Mutations in a minibinder designed against a cyanovirin-N domain

The target was a cyanovirin-N domain-containing protein from Alphaproteobacteria.

Target sequence: MKVFLVASALVLSATAASAADPSSFQNTCSNIWFHYTDDGGAEIVATCLTADGMPKETSIAMPGIGNKDGSLVMEGGSASFQKSCGSIMLHPSIDGVELTASCRKVDGSFEEASISIDGISNENGTLSN

Starting binder sequence: SAEDFADVPMDQEEKQVAHDILEQVERKGAEEVLEFIGPLKPDRRELWFRVLRKILDRIFGQQ

Modelled complex:
Amino acid sequence: MKVFLVASALVLSATAASAADPSSFQNTCSNIWFHYTDDGGAEIVATCLTADGMPKETSIAMPGIGNKDGSLVMEGGSASFQKSCGSIMLHPSIDGVELTASCRKVDGSFEEASISIDGISNENGTLSN
Amino acid sequence: SAEDFADVPMDQEEKQVAHDILEQVERKGAEEVLEFIGPLKPDRRELWFRVLRKILDRIFGQQ
């Protein structure tokens, strides 16, 4: 009995504190797309409503996604998948934001892959995580 | 940039694809971009080519 209660509380606390919470910025932002930075990095660009309802262009660094043999994986740090993936699209929905890409595998072929983009919100017209 | 095509009728999904095409062609070249479209699901590949045609029509259709 005590072990189940402690495990349940820890699991709930860990999931509540993690970056696994769905993104919400898609609810108040439009024109959401992937953008290469000048140095070949990756960012998310959007036009987001401020608290006053005014549109504001904003961007945030893409989460640290990598390509592992044609699959998208969250690695942390700076995103690297854009070096070997193309056709990168963001798909907003009521449930969150999904990223899809066509990624090069070790054998040289390409495979479509997807990953959830979690933890991004609109804070008064600015993308935040 | 996608602003150069603001007068082309596109919905939000098409605008995202237009951004992708323009940025990836500039960064990677057209040949590599065509390699990426091969594994796309049929509906996404169809969308990709529909947008490409709109871009090309805008660039060359007024010649």
């Amino acid at each position: 009995m005590k072990v189940f209660l402690v495990a349940s509380a820890l699991v709930l606390s860990a999931t509540a504190a993690s970056a696994a919470d769905p993104s919400s910025f898609q609810n108040t932002c439009s024109n959401i797309w992937f953008h290469y930075t000048d140095d070949g990095g990756a960012e998310i660009v959007a036009t987001c409503l401020t608290a006053d309802g005014m549109p504001k262009e904003t961007s945030i660094a893409m989460p640290g996604i990598g390509n592992k043999d044609g699959s998208l994986v969250m690695e942390g740090g700076s995103a690297s998948f854009q070096k070997s993936c193309g056709s990168i699209m963001l798909h907003p929905s009521i449930d969150g934001v999904e990223l899809t890409a066509s990624c090069r595998k070790v054998d040289g072929s390409f495979e479509e892959a997807s990953i959830s983009i979690d933890g991004i919100s609109n804070e008064n017209g600015t993308l935040s995580n | 940039s996608a602003e150069d095509f603001a007068d082309v009728p596109m919905d939000q999904e098409e605008k995202q694809v237009a951004h992708d095409i323009l940025e990836q062609v500039e960064r990677k070249g057209a040949e590599e971009v065509l390699e990426f479209i091969g594994p796309l699901k049929p509906d996404r590949r169809e969308l990709w080519f529909r947008v490409l045609r709109k871009i090309l029509d805008r660039i060359f259709g007024q010649q």

All structures and binding effects described here were computed, and experiments might show something different.

With Q24->F in place, the binder was predicted to underperform the starting design. Binder Q24, in helix 1, had rested against target Y36, whereas the variant could not be placed reliably on the target. Although phenylalanine can stack with tyrosine, a bulky ring with no polar group may suit this site poorly.

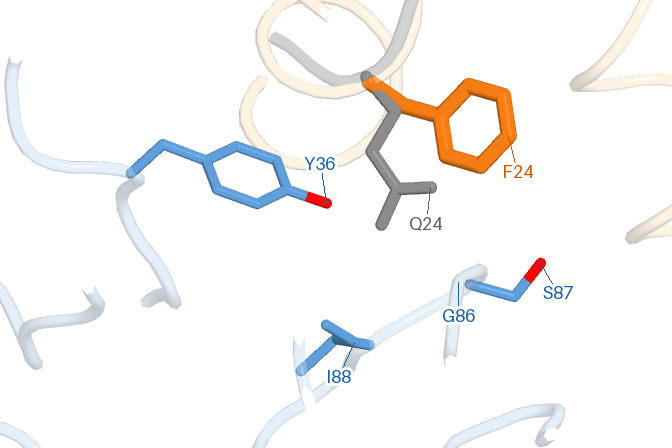
Q24->F laid onto the earlier pose near target Y36, G86, S87 and I88, with the old side chain gray, the new one orange and target residues blue. In every panel, a dashed line is a polar contact in that particular model; the description keeps to bonds found in a majority of the models.

The second trial compared R44->E with the starting design, and the predicted advantage lay with the start. Binder R44, in helix 3, had formed a hydrogen bond with target T100 and a salt bridge with target E112. The variant's binding mode was uncertain, but a glutamate facing E112 would plausibly replace attraction with repulsion.

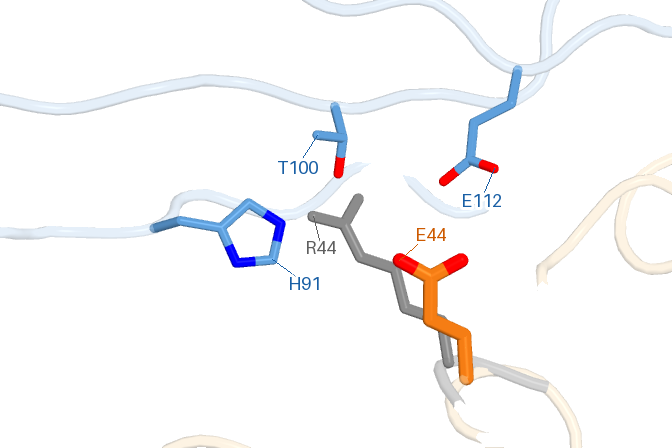
R44->E with target H91, T100 and E112.

The L40->N variant's engagement with the target was predicted to fade. Binder loop residue L40 had lain against target S87, and no dependable arrangement emerged for its replacement. Asparagine is more costly to remove from water than leucine, which may have counted against it.

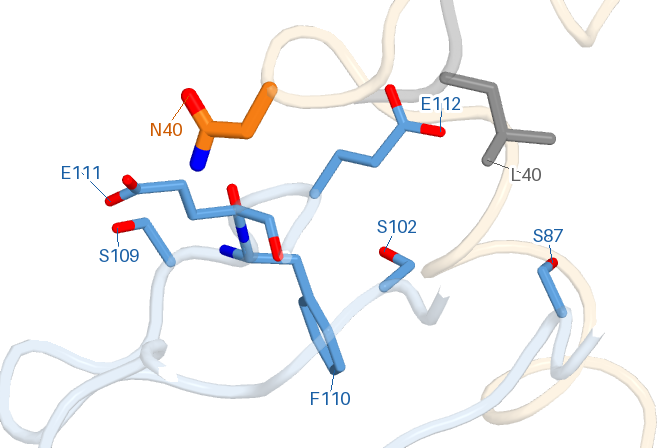
L40->N laid onto the earlier pose near target S87, S102, F110 and E112.

The mutation Q16->F was computed to destabilize binding. Binder Q16, in helix 1, had touched target W33 and M89 and hydrogen-bonded to the backbone of target L90. The variant had no well-defined position, so the cause was uncertain, although a phenylalanine side chain is larger and cannot make such a bond.

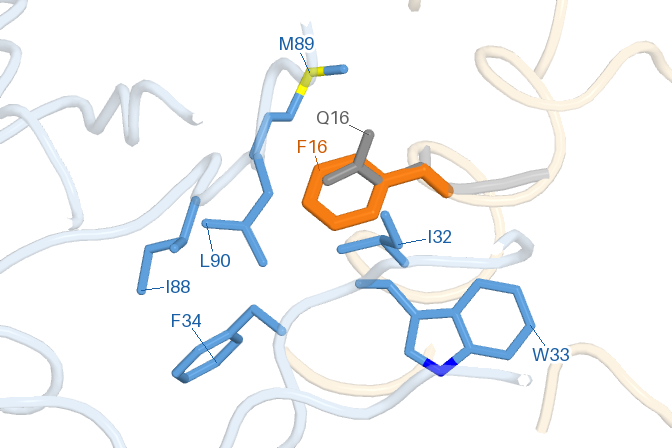
Q16->F laid onto the earlier pose near target W33, M89 and L90.

In the fifth trial, P39->A made the modelled binder adhere less well to the target. Binder P39 had sat against target F110 and E111, and the variant could not be positioned with confidence. Proline offers a nonpolar ring and restrains the loop backbone, and losing either property could have mattered.

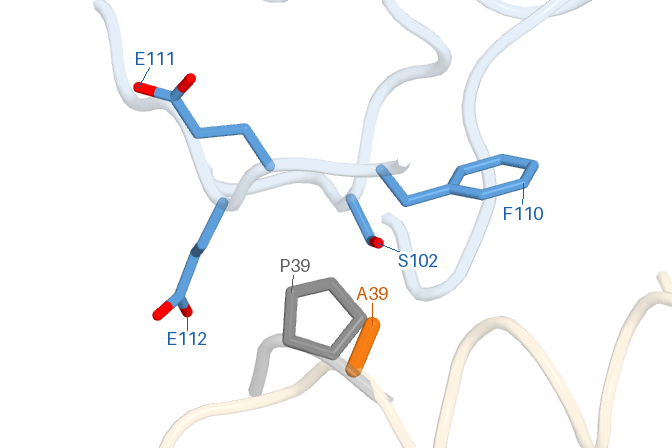
P39->A laid onto the earlier pose near target F110 and E111.

Calculations indicated that K41->N disfavored complex formation. Binder loop residue K41 had hydrogen-bonded to target E112 through its own backbone, and the variant gave no reliable complex. Asparagine retains those backbone atoms, so the contact did not explain the result.

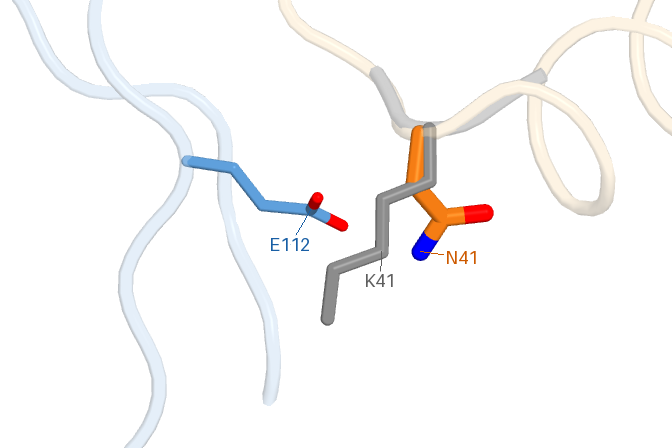
K41->N laid onto the earlier pose near target E112.

With K41->Q instead, the binder was expected to fall short of the starting design, still the best design so far. Its placement was again uncertain, leaving the fate of the bond to target E112 unknown. Both amides removed a positive charge near that glutamate, but neither trial established charge as the cause.

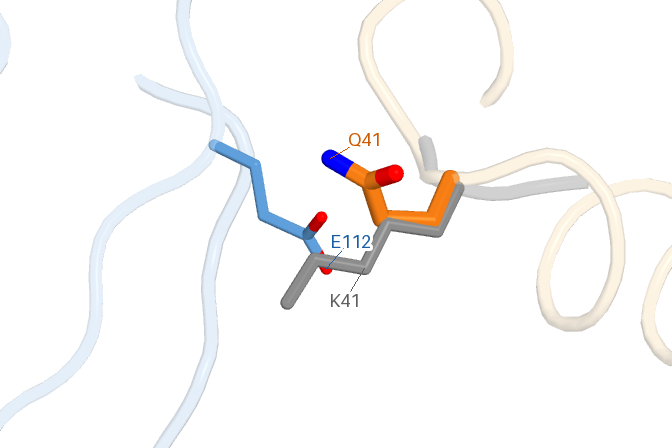
K41->Q laid onto the earlier pose near target E112.

When Q24->D was set against the starting design, the variant held a large predicted advantage and was carried forward. Where glutamine had only leaned on target Y36, binder D24 hydrogen-bonded to it and to the backbone of target S87. A short carboxylate appeared well suited to accepting these bonds, which the phenylalanine tried earlier could not form. The gain came even though binder L40 lost contact with target S87, and binder R44 with target T100 and E112.

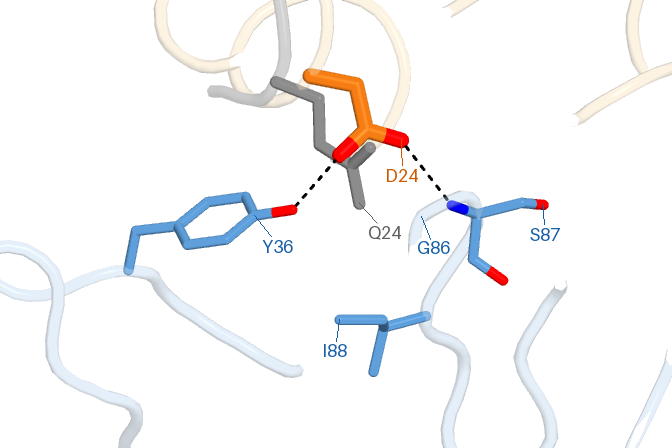
Q24->D with target Y36, G86, S87 and I88.

On adding Q16->A to this design, predicted engagement with the target fell sharply. Binder Q16 had still contacted target W33, M89 and the L90 backbone, while the variant had no trustworthy placement. A methyl group was probably too small to replace those interactions.

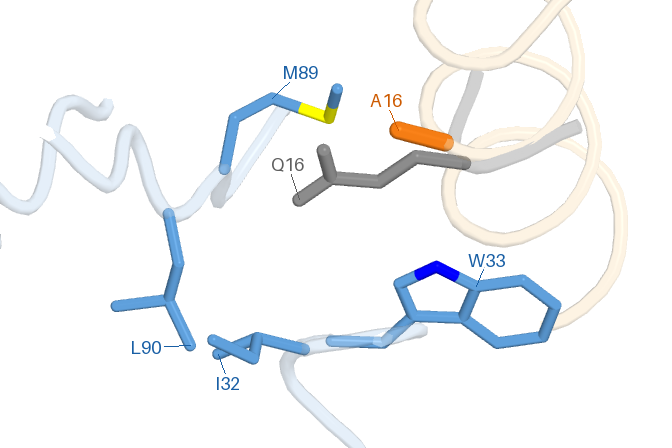
Q16->A laid onto the earlier pose near target W33, M89 and L90.

The mutation D20->N was computed to stabilize binding and was retained alongside Q24->D. In helix 1, binder D20 had touched target S87 and M89 and hydrogen-bonded to the target I88 backbone; N20 kept only the hydrogen bond. Nearby, binder H19 left the target F34 backbone to pack and hydrogen-bond with target H35, taking over from binder E23, and binder K28 gained a hydrogen bond to target Y36. A neutral amide, able to donate as well as accept hydrogen bonds, may sit more easily against this stretch of backbone than a carboxylate.

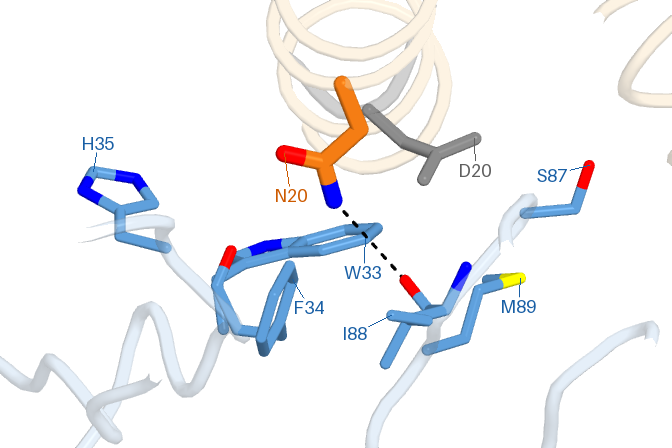
D20->N with target F34, H35, S87, I88 and M89.

In the eleventh trial, E23->N left the modelled binder far less adherent than the best design so far. Binder E23, in helix 1, had lain against target Y36. N23 kept that contact and added a hydrogen bond to the target F34 backbone, while binder H19 lost its hold on target H35. The shorter, uncharged side chain may have changed how the helix was seated, but the contacts did not clearly account for so large a decline.

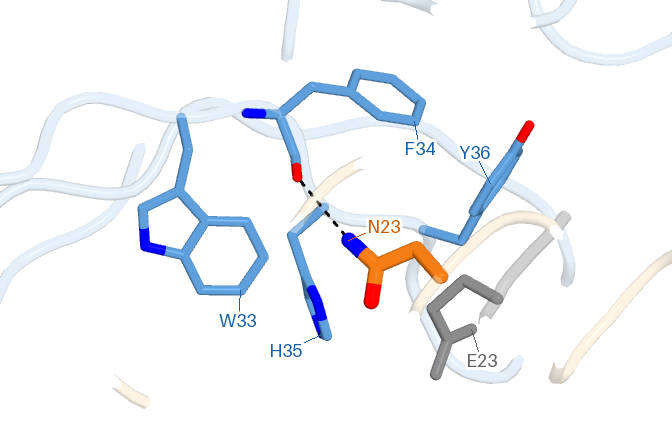
E23->N with target W33, F34, H35 and Y36.

Calculations indicated that Q16->H favored complex formation, and it joined Q24->D and D20->N. By this stage binder Q16 touched only target W33, whereas H16 reached target N31 as well. Binder E13 gained contact with target M89, and binder N20 with target W33, although binder H19 parted from target H35. A compact, polar ring may supply packing that alanine lacked without the nonpolar bulk of phenylalanine, though each was tested in a different background.

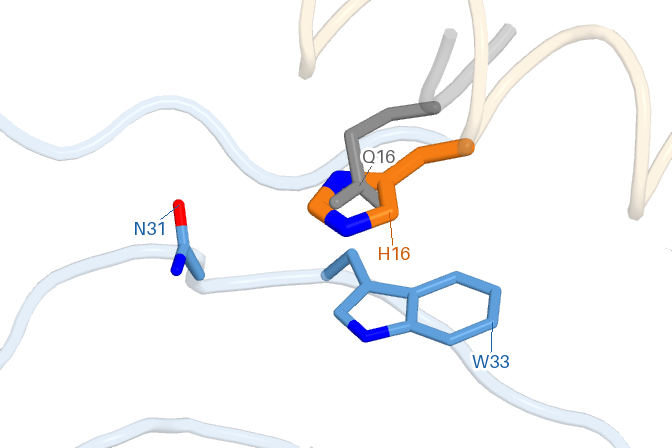
Q16->H with target N31 and W33.

With K41->S in place, the binder was predicted to roughly match the best design so far, and the mutation was not kept. Binder S41 preserved the backbone hydrogen bond to target E112, and binder R44 gained contact with target T100. Lysine's charge thus seemed dispensable in this background, and the earlier losses with asparagine and glutamine remained unexplained.

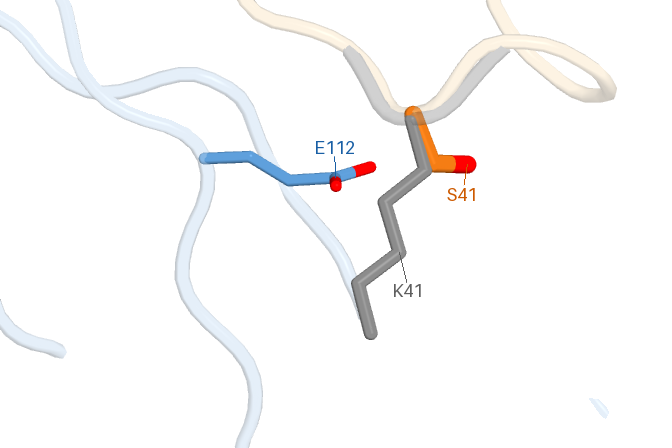
K41->S with target E112.

Between E32->G and the best design so far, the predicted advantage went heavily to the latter. Binder E32, in helix 2, had formed a salt bridge with target R104 and rested on target F110, while G32 made no lasting contact. Binder E35 took up a salt bridge with R104, but binder E13 and L47 lost target M89, and binder L40 lost target E112. Besides removing the side chain, glycine may have loosened the helix, which would fit these more distant losses.

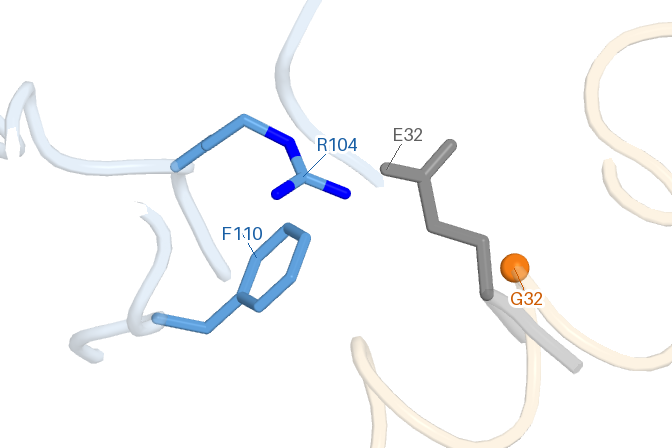
E32->G with target R104 and F110.

The E35->K variant's engagement was expected to remain about steady, and it was not carried forward. Binder residue 35, also in helix 2, lay against target F110 with either side chain, and binder F36 gained contact with target S84. Tolerance of the charge reversal suggested that packing here relied on the methylene groups common to glutamate and lysine.

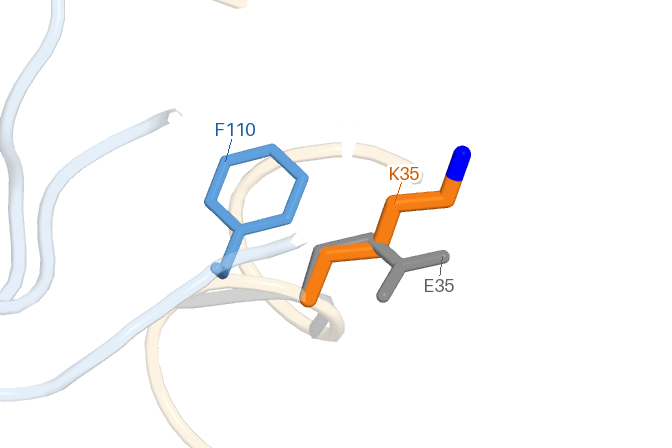
E35->K with target F110.

The mutation W48->Q was computed to be roughly neutral for binding and was not retained. Binder W48, in helix 3, had pressed against target S87 and M89, which Q48 only grazed. Binder E13 and L47 also lost M89, and binder F36 exchanged target C85 for S87. New packing of binder D24 with target Y36 and binder K41 with target E112 may have compensated.

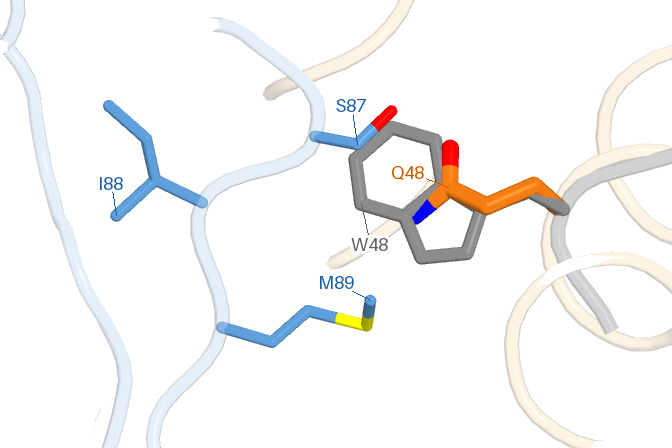
W48->Q with target S87, I88 and M89.

The reversion N20->D made the modelled binder hold the target less well. Binder N20 had by then been packing against target W33 and hydrogen-bonding to the target F34 backbone, whereas D20 scarcely reached target F34 and I88. Despite some gains, including a salt bridge from binder E35 to target R104, binder H16 lost target N31, binder H19 lost target W33, and binder D24 lost its bond to the target S87 backbone. This supported the inference that a neutral amide suits position 20 better than a carboxylate.

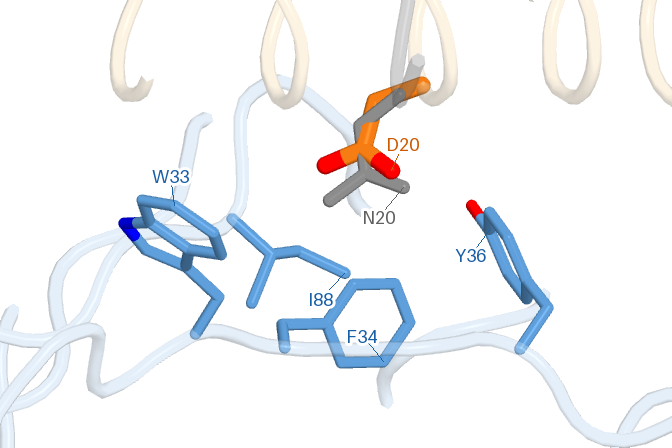
N20->D with target W33, F34, Y36 and I88.

The best design overall carried Q16->H/D20->N/Q24->D. It was predicted to bind far better than the start, with a confidently modelled interface.

Final binder sequence: SAEDFADVPMDQEEKHVAHNILEDVERKGAEEVLEFIGPLKPDRRELWFRVLRKILDRIFGQQ

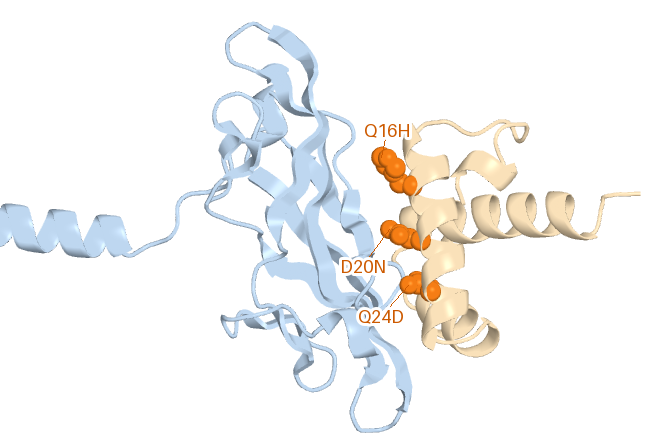
The final complex, with the target pale blue, the binder pale orange and the side chains of Q16->H/D20->N/Q24->D as orange spheres.

Taken together, the predictions favored a binder whose helix 1 presented a compact polar ring at position 16 for target N31 and W33, a neutral amide at 20 for target W33 and the nearby backbone, and a short carboxylate at 24 for target Y36 and the S87 backbone. They also favored keeping glutamate at 23 against target Y36, and at 32 against target R104 and F110. Trials on the starting design supported proline at 39, leucine at 40 and arginine at 44, which in the final complex lay along target F110 to E112. Binder R27, K28 and F36 also contacted the target but were not varied, while positions 35, 41 and 48 tolerated lysine, serine and glutamine, respectively. The predictions argued most strongly against alanine at 16, asparagine at 23 and glycine at 32. They also disfavored phenylalanine at 16 or 24, aspartate at 20, alanine at 39, asparagine at 40, either amide at 41 and glutamate at 44.